Reshaping a minibinder for a STAS/SEC14 domain-containing protein

The target, a STAS/SEC14 domain-containing protein from Micavibrio aeruginosavorus, is represented by this sequence: MTNTKEKCVTILPQTEGDLFCARYDGVMNVAEYTDIFIKESDAAIAKYGSIRLLIEFGPNFAGWDDDAAELNFKTVLRQCPFVRKLVYINPSKRTLAKAHMLLPTDLKNNMRMFEAGKIAEAVEWLNRPERTNHKTPAA

The 90-residue starting minibinder is: ESIREKIDRLAERFKEFKEEMIEDEGGDPARDFKVLMELFEDLADLLVELAEENEDFFEDDGEGVGAPEMRSLERLFEEAIHMFEILEAR

Here is the predicted structure of the unmutated complex.
């Protein structure tokens, strides 16, 4: 076993039903982002139709490899229509700037940040009803 | 150099890239995605710089974000998404 590096993606035990919780550490690479985050978040979206998403940035998170950054850009745009609420724990200003540019307004109205270590508070907020700032399309 | 001047230079880079991407239709989409990602990352850097100059930049009240620089960055962001859609369609 030659892997001595910190794991970059961890699916958190708070994950339950349509609540999907993950943690990012280190420098994100394509393999872990694809094989863990994308795989499992896509599976949750497929199973539940849409999800509430929590991303915790660990103290050692140090950004993205170039290929992983490109994949993240594509993945965010593809997945965001299926994300109803979003929490970041300990995000950088750069992460927030990217979210401001990429996320639709209704998701940004259901988005919140928490300080490091506040996962219980973050989950509690994610369990609250969504804001109804936008009309649901007529069926 | 002011943030407005940096925005104008980035807008020129977007314009040049768009023209090249149109001329090279059917070319190398992987190269074009790399250039687009560089432009997007530079846009993110400018947004961080703008946010540091405006303490309420990320507030979600709808009235706290009206600086002309912010509108210019939003326009470049919309262009980046449009270029991404063009590249995906190839």
């Amino acid at each position: 076993m030659t892997n001595t590096k910190e794991k970059c993606v961890t699916i958190l035990p708070q994950t339950e039903g349509d609540l999907f919780c993950a943690r990012y550490d280190g420098v994100m690479n394509v393999a872990e982002y694809t094989d863990i985050f994308i795989k499992e978040s896509d599976a949750a979206i497929a199973k539940y139709g849409s999800i509430r998403l929590l991303i915790e940035f660990g103290p050692n998170f140090a950004g993205w490899d170039d290929d992983a950054a490109e994949l993240n850009f594509k993945t965010v745009l593809r997945q965001c229509p299926f994300v109803r609420k979003l929490v970041y724990i300990n995000p950088s200003k750069r992460t927030l700037a990217k979210a401001h540019m990429l996320l639709p307004t209704d998701l940004k109205n259901n988005m919140r940040m928490f300080e490091a270590g506040k996962i219980a508070e973050a989950v509690e907020w994610l369990n609250r009803p969504e804001r109804t700032n936008h009309k649901t399309p007529a069926a | 150099e002011s943030i407005r001047e940096k925005i104008d230079r980035l807008a020129e880079r977007f314009k040049e890239f768009k023209e090249e991407m149109i001329e090279d239709e059917g070319g190398d989409p992987a190269r074009d995605f790399k250039v687009l990602m560089e432009l997007f990352e530079d846009l993110a850097d400018l947004l961080v710089e703008l946010a540091e100059e405006n303490e309420d930049f990320f507030e979600d009240d709808g009235e706290g974000v009206g600086a002309p620089e912010m509108r210019s960055l939003e326009r470049l962001f919309e262009e980046a998404i449009h270029m991404f859609e063009i590249l995906e369609a190839r």

The site is helical and has two parts: target E70, F73, K74 and L77, and a stretch from target K93 to L102. It combines hydrophobic side chains, such as target F73, M101 and L102, with the positive charges of target K93, R94 and K98. The binder meets it mainly through its second and third helices.

All structures and outcomes here are computed predictions, untested by experiment. Each mutant carries substitutions in the template, the best binder so far.

What does S2T/V48M do to the starting design? The modelled interaction gets far weaker. Binder V48, in the second helix, rests against target K93 and R94, while loop residue S2 has no lasting contact. The mutant cannot be placed reliably on the target, so the cause is unclear.

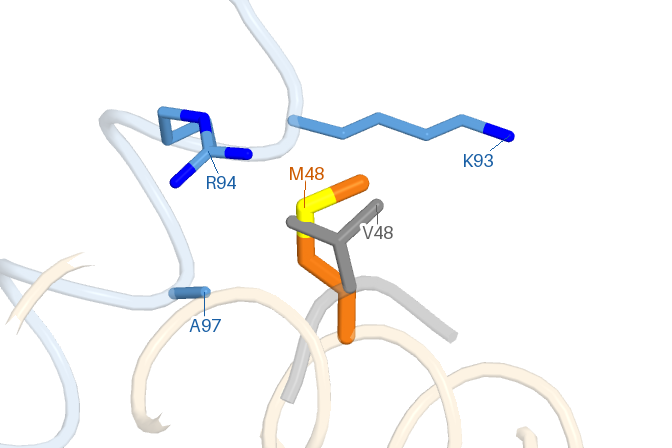
V48M near target K93, R94 and A97, with the old side chain gray, the new one orange and target residues blue. Only one of the repeated predictions is pictured each time, with dashes for its possible hydrogen bonds; only those that persist from model to model count as bonds in the text.

How does F40N/A44V fare? It scores about level with the template and is not kept. Binder F40 touches target F73, K98, M101 and L102, whereas the smaller asparagine reaches only F73. Valine at 44 adds target R94 to alanine's contact with K98. A gain may offset a loss, or neither may matter much.

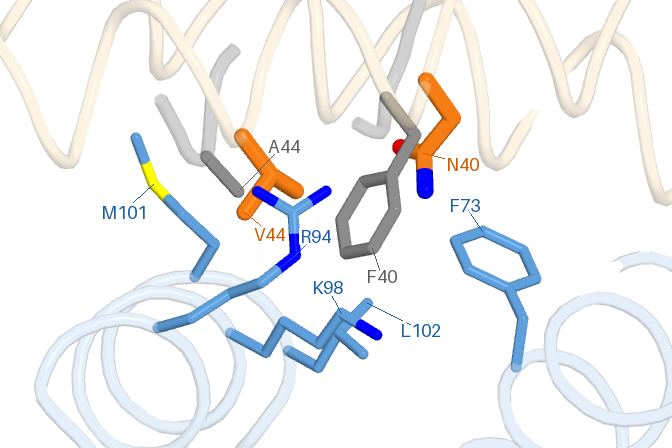
A44V/F40N beside target F73, R94, K98, M101 and L102.

What about V48M/N54K/E59N? This mutant scores below the template. Binder loop residues N54 and E59 have no regular partners to lose, and the new complex is too uncertain to interpret. V48M has now appeared in two setbacks, though never alone.

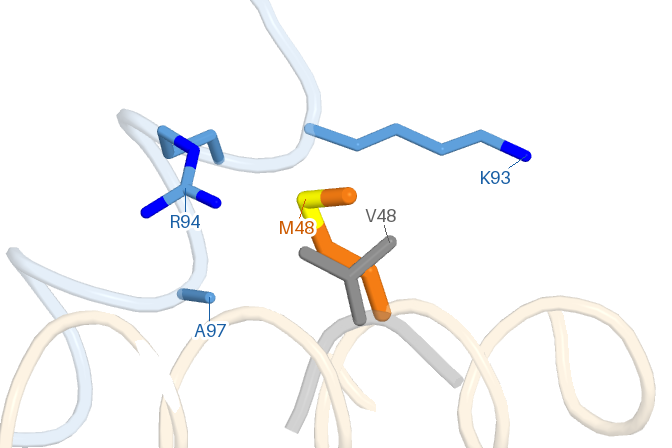
V48M with target K93, R94 and A97.

What follows from L47M/F77L/F84L? The modelled interaction weakens. In the template, binder L47 lies against target A97 and M101, binder F77 against target M101 and L102, and binder F84 against target F73, K74 and L77. Removing two rings from the third helix may thin this hydrophobic packing, but no dependable pose confirms it.

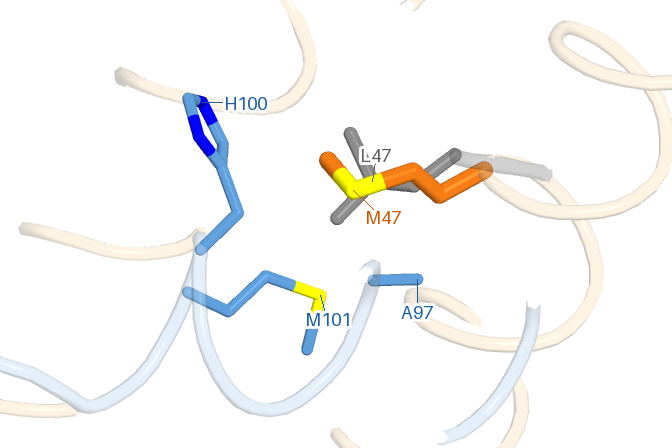
L47M beside target A97, H100 and M101.

Where does L43F/D45E land? It is inferior by the score. Binder residue 43 touches target M101 either way, but the salt bridge from binder D45 to target R94 fades to a glancing contact with glutamate. The acid's length may therefore matter, although the bulkier F43 could also contribute.

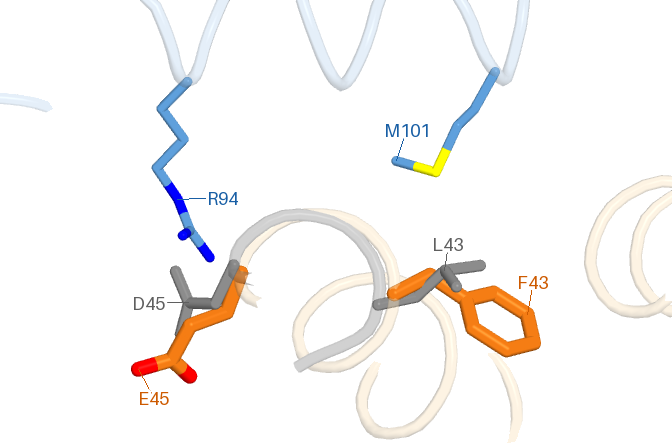
D45E/L43F with target R94 and M101.

How does F40L/F58W/F77L compare? It scores below the template. Binder L40 retains only target F73, the loop tryptophan trades target L96 for H100, and binder L77 preserves both of phenylalanine's partners. Elsewhere, binder E52 gains a salt bridge to target K93, and binder V48 loses target R94. No one shift clearly explains the result.

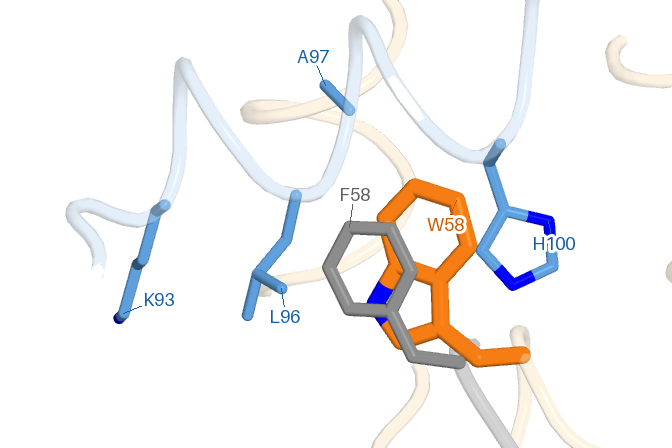
F58W near target K93, L96, A97 and H100.

What happens with A44V/V48Q/I81W? The modelled interaction becomes much weaker. A polar glutamine replaces the valine beside target K93 and R94, and a bulky tryptophan replaces the isoleucine on target L77. Either could disturb packing, but the mutant's position is too uncertain to tell.

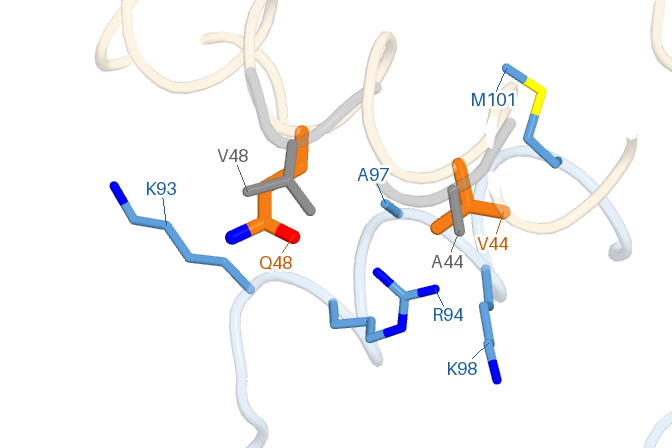
A44V/V48Q among target K93, R94, A97, K98 and M101.

And M37F/A44V/F57Y? This mutant scores above the template and replaces it. In the second helix, binder F37 keeps methionine's contacts with target E70 and F73 and adds A69, while binder V44 again reaches target R94 and K98. Binder K34 gains a salt bridge to target E70, and loop residue 57 loses its faint touch on target H100. Fuller packing plausibly helps, though no substitution can take sole credit.

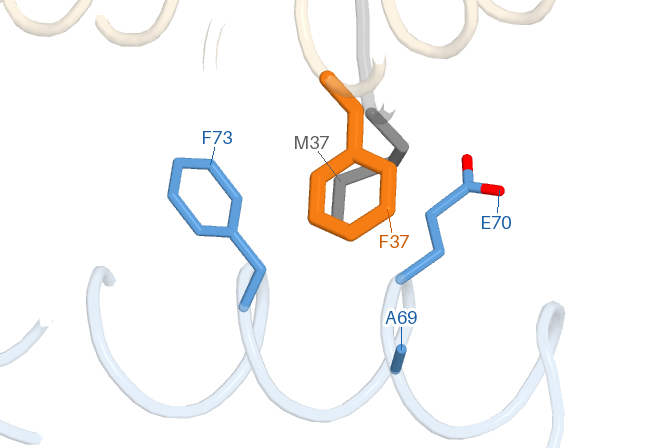
M37F beside target A69, E70 and F73.

What does F37I/M70I/E74F do to this new template? The modelled interaction gets weaker. Binder I37 loses target A69, and the bridge from binder K34 disappears. In the third helix, residue 70 gives up a marginal contact, while F74 touches target H100 as well as M101. The loss of the ring at 37 may outweigh the added packing.

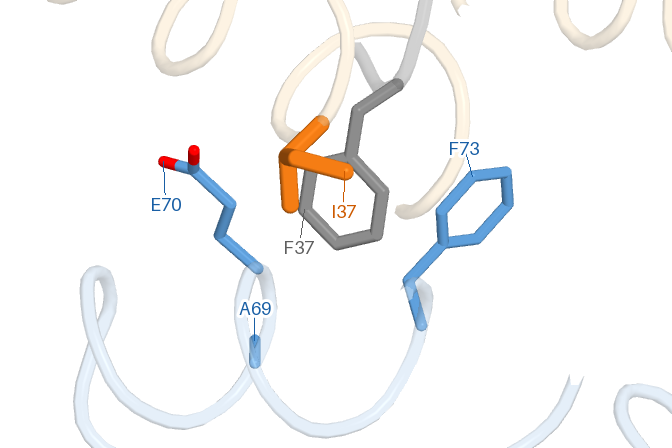
F37I with target A69, E70 and F73.

How does F33M/F37Y/F77E turn out? It is roughly equal by the score, so the template stays. Binder Y37 holds the same partners as phenylalanine, suggesting that either ring fits. Binder M33 keeps target K74 but loses E70 and F73, and binder E77 still touches target M101 despite its charge.

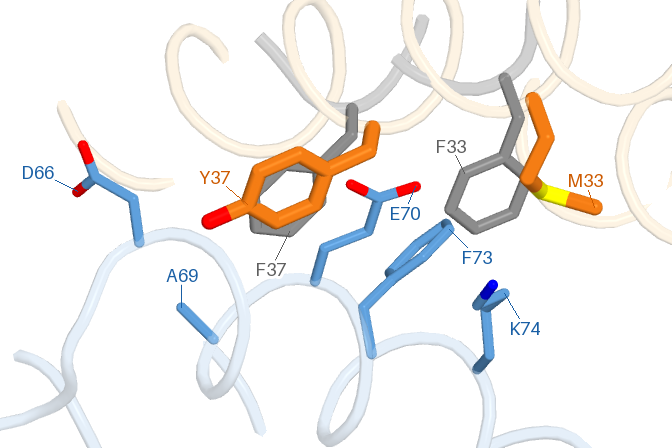
F37Y/F33M near target D66, A69, E70, F73 and K74.

What comes of F33L/I81E? It scores below the template. Binder L33 retains only target K74, binder residue 81 moves from target L102 to L77, and binder E41 loses its backbone hydrogen bond to target R94. Since the previous mutant tolerates the same lost contacts at 33, placing a charge against leucine is the likelier problem.

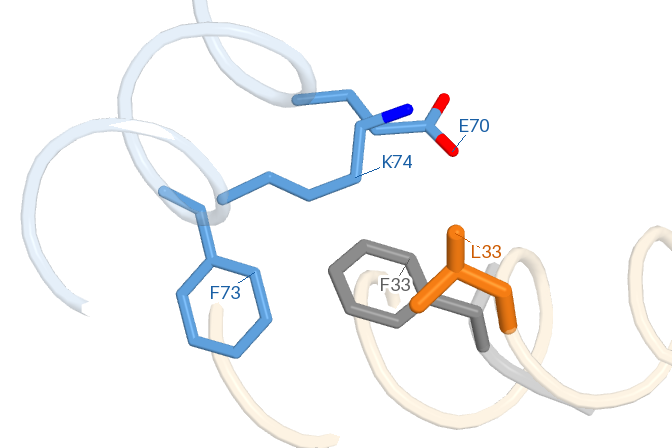
F33L beside target E70, F73 and K74.

Does E41D/L47K/I81V change anything? Yes, it is inferior by the score. The shorter binder D41 keeps its salt bridge to target R94 but loses the one to K98. Binder K47 brings a charge against nonpolar target A97 and M101 while adding H100, and binder V81 no longer reaches target L102. Each could carry a cost.

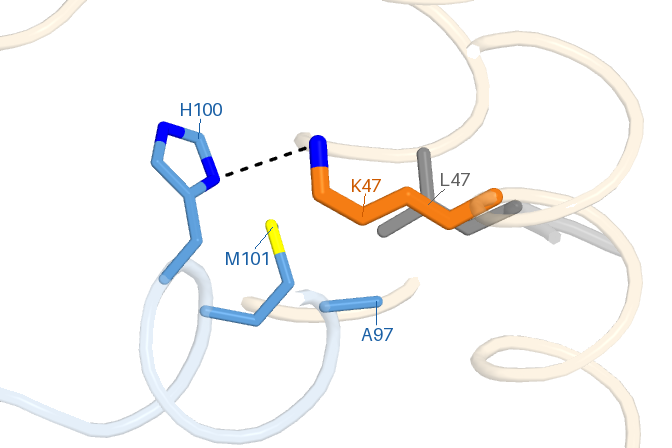
L47K with target A97, H100 and M101.

What is the effect of F40N/V48M? The modelled interaction gets far stronger, and this mutant becomes the template. Binder M48 spans target K93 and R94, where valine now meets only R94; its flexible chain may suit their long hydrocarbon stems. Binder N40 keeps target F73 and releases K98 and L102, while binder L36 picks up target F73 and binder F77 regains target L102. Both substitutions have appeared before without a gain, so their value seems to depend on each other or on the surrounding residues.

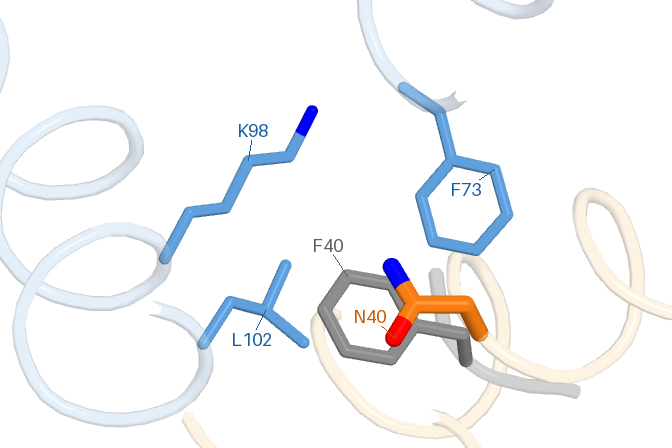
F40N near target F73, K98 and L102.

Where does K34N/N40F/V44D stand? It scores far below the new template. There, binder K34 leans on target E70, binder N40 on target F73, and binder V44 on target R94 and K98. Aspartate might seem a match for those positive residues, but position 44 may need nonpolar packing instead. With three substitutions and no trustworthy pose, that remains a guess.

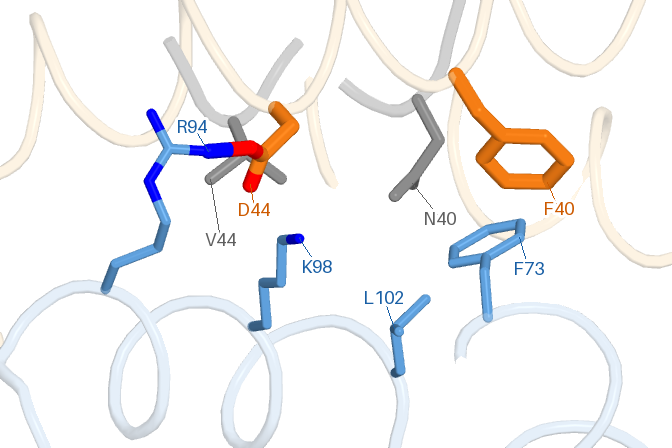
V44D/N40F among target F73, R94, K98 and L102.

How about D42S/L47F? The modelled interaction weakens. Binder residue 42 has no consistent partner in either form, and F47 meets target A97 and M101 just as leucine does. The contacts do not explain the decline.

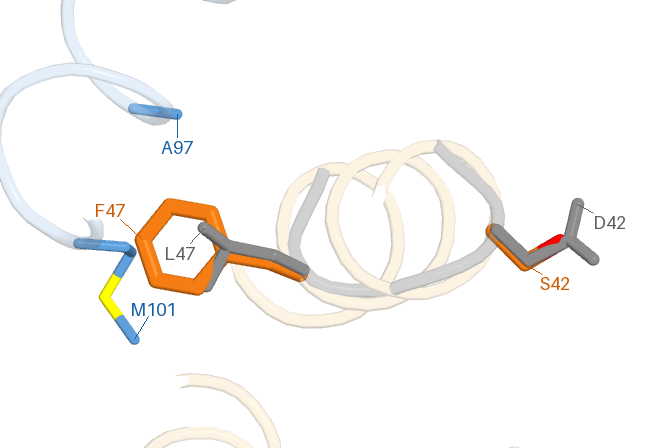
L47F/D42S with target A97 and M101.

What does K34R/D45P/F77M bring? It is far inferior by the score. Binder R34 forms salt bridges with target D67 and E70, but binder P45 loses the bridge to target R94, and binder M77 loses target L102. Proline also lacks the backbone hydrogen a helix relies on, so it may distort the second helix.

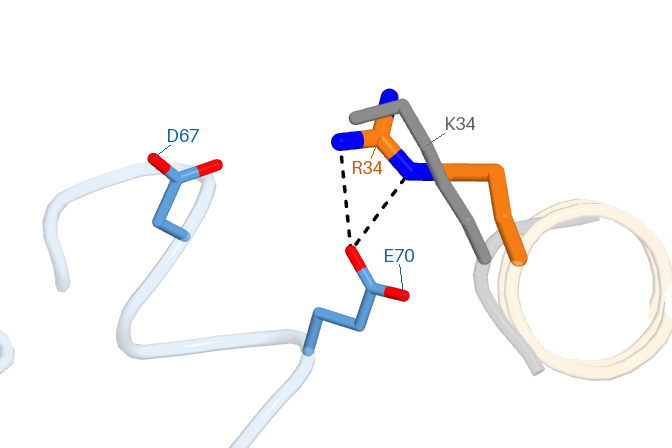
K34R beside target D67 and E70.

How does L47F/D61Y perform? It scores below the template. Binder F47 again keeps target A97 and M101, and loop residue 61 has no stable contact before or after. Two declines with different companions suggest that the ring fits less well than leucine, although L47F is never tested alone.

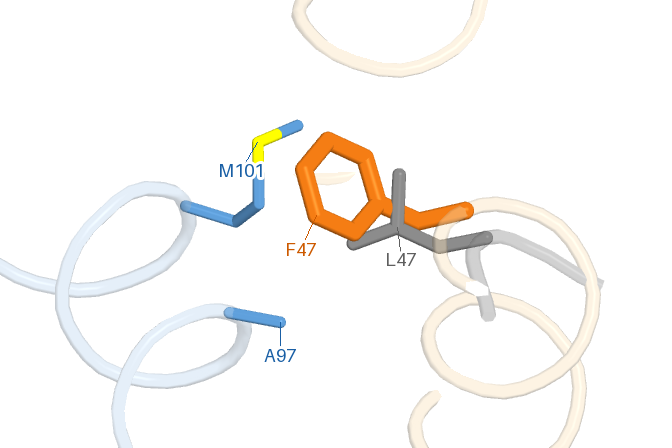
L47F near target A97 and M101.

The best design carries M37F/F40N/A44V/V48M/F57Y, scores far above the start and has a confidently predicted interface. Its sequence is: ESIREKIDRLAERFKEFKEEMIEDEGGDPARDFKVLFELNEDLVDLLMELAEENEDYFEDDGEGVGAPEMRSLERLFEEAIHMFEILEAR

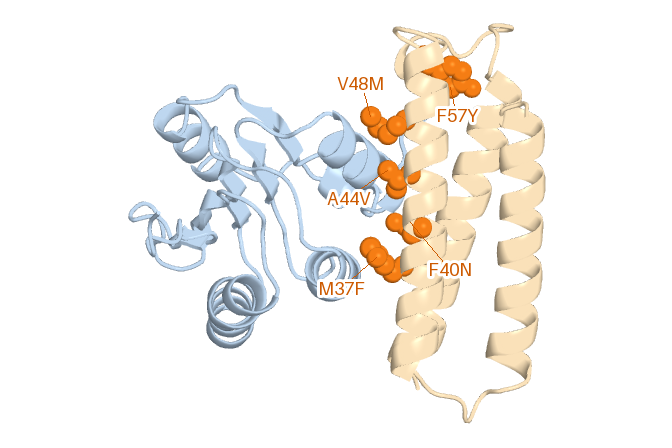
The whole final complex, with the target pale blue, the binder pale orange and side chains that differ from the start as orange spheres.

Against this target, the predictions favor a second helix with an aromatic residue at 37 against target A69, E70 and F73, valine at 44 against target R94 and K98, and leucine at 47 against target A97 and M101. In that setting, they favor asparagine at 40 together with methionine at 48. They also favor retaining binder E41 and D45, which form salt bridges to target R94 and, for E41, to target K98. On the third helix, hydrophobic F77, I81 and F84 together cover target M101, L102 and L77, although one mutant tolerates glutamate at binder position 77.

Judging from combined substitutions, the changes to avoid are a charge at binder positions 44, 47 or 81, a ring at 47, proline at 45, and a different length for either bridging acid.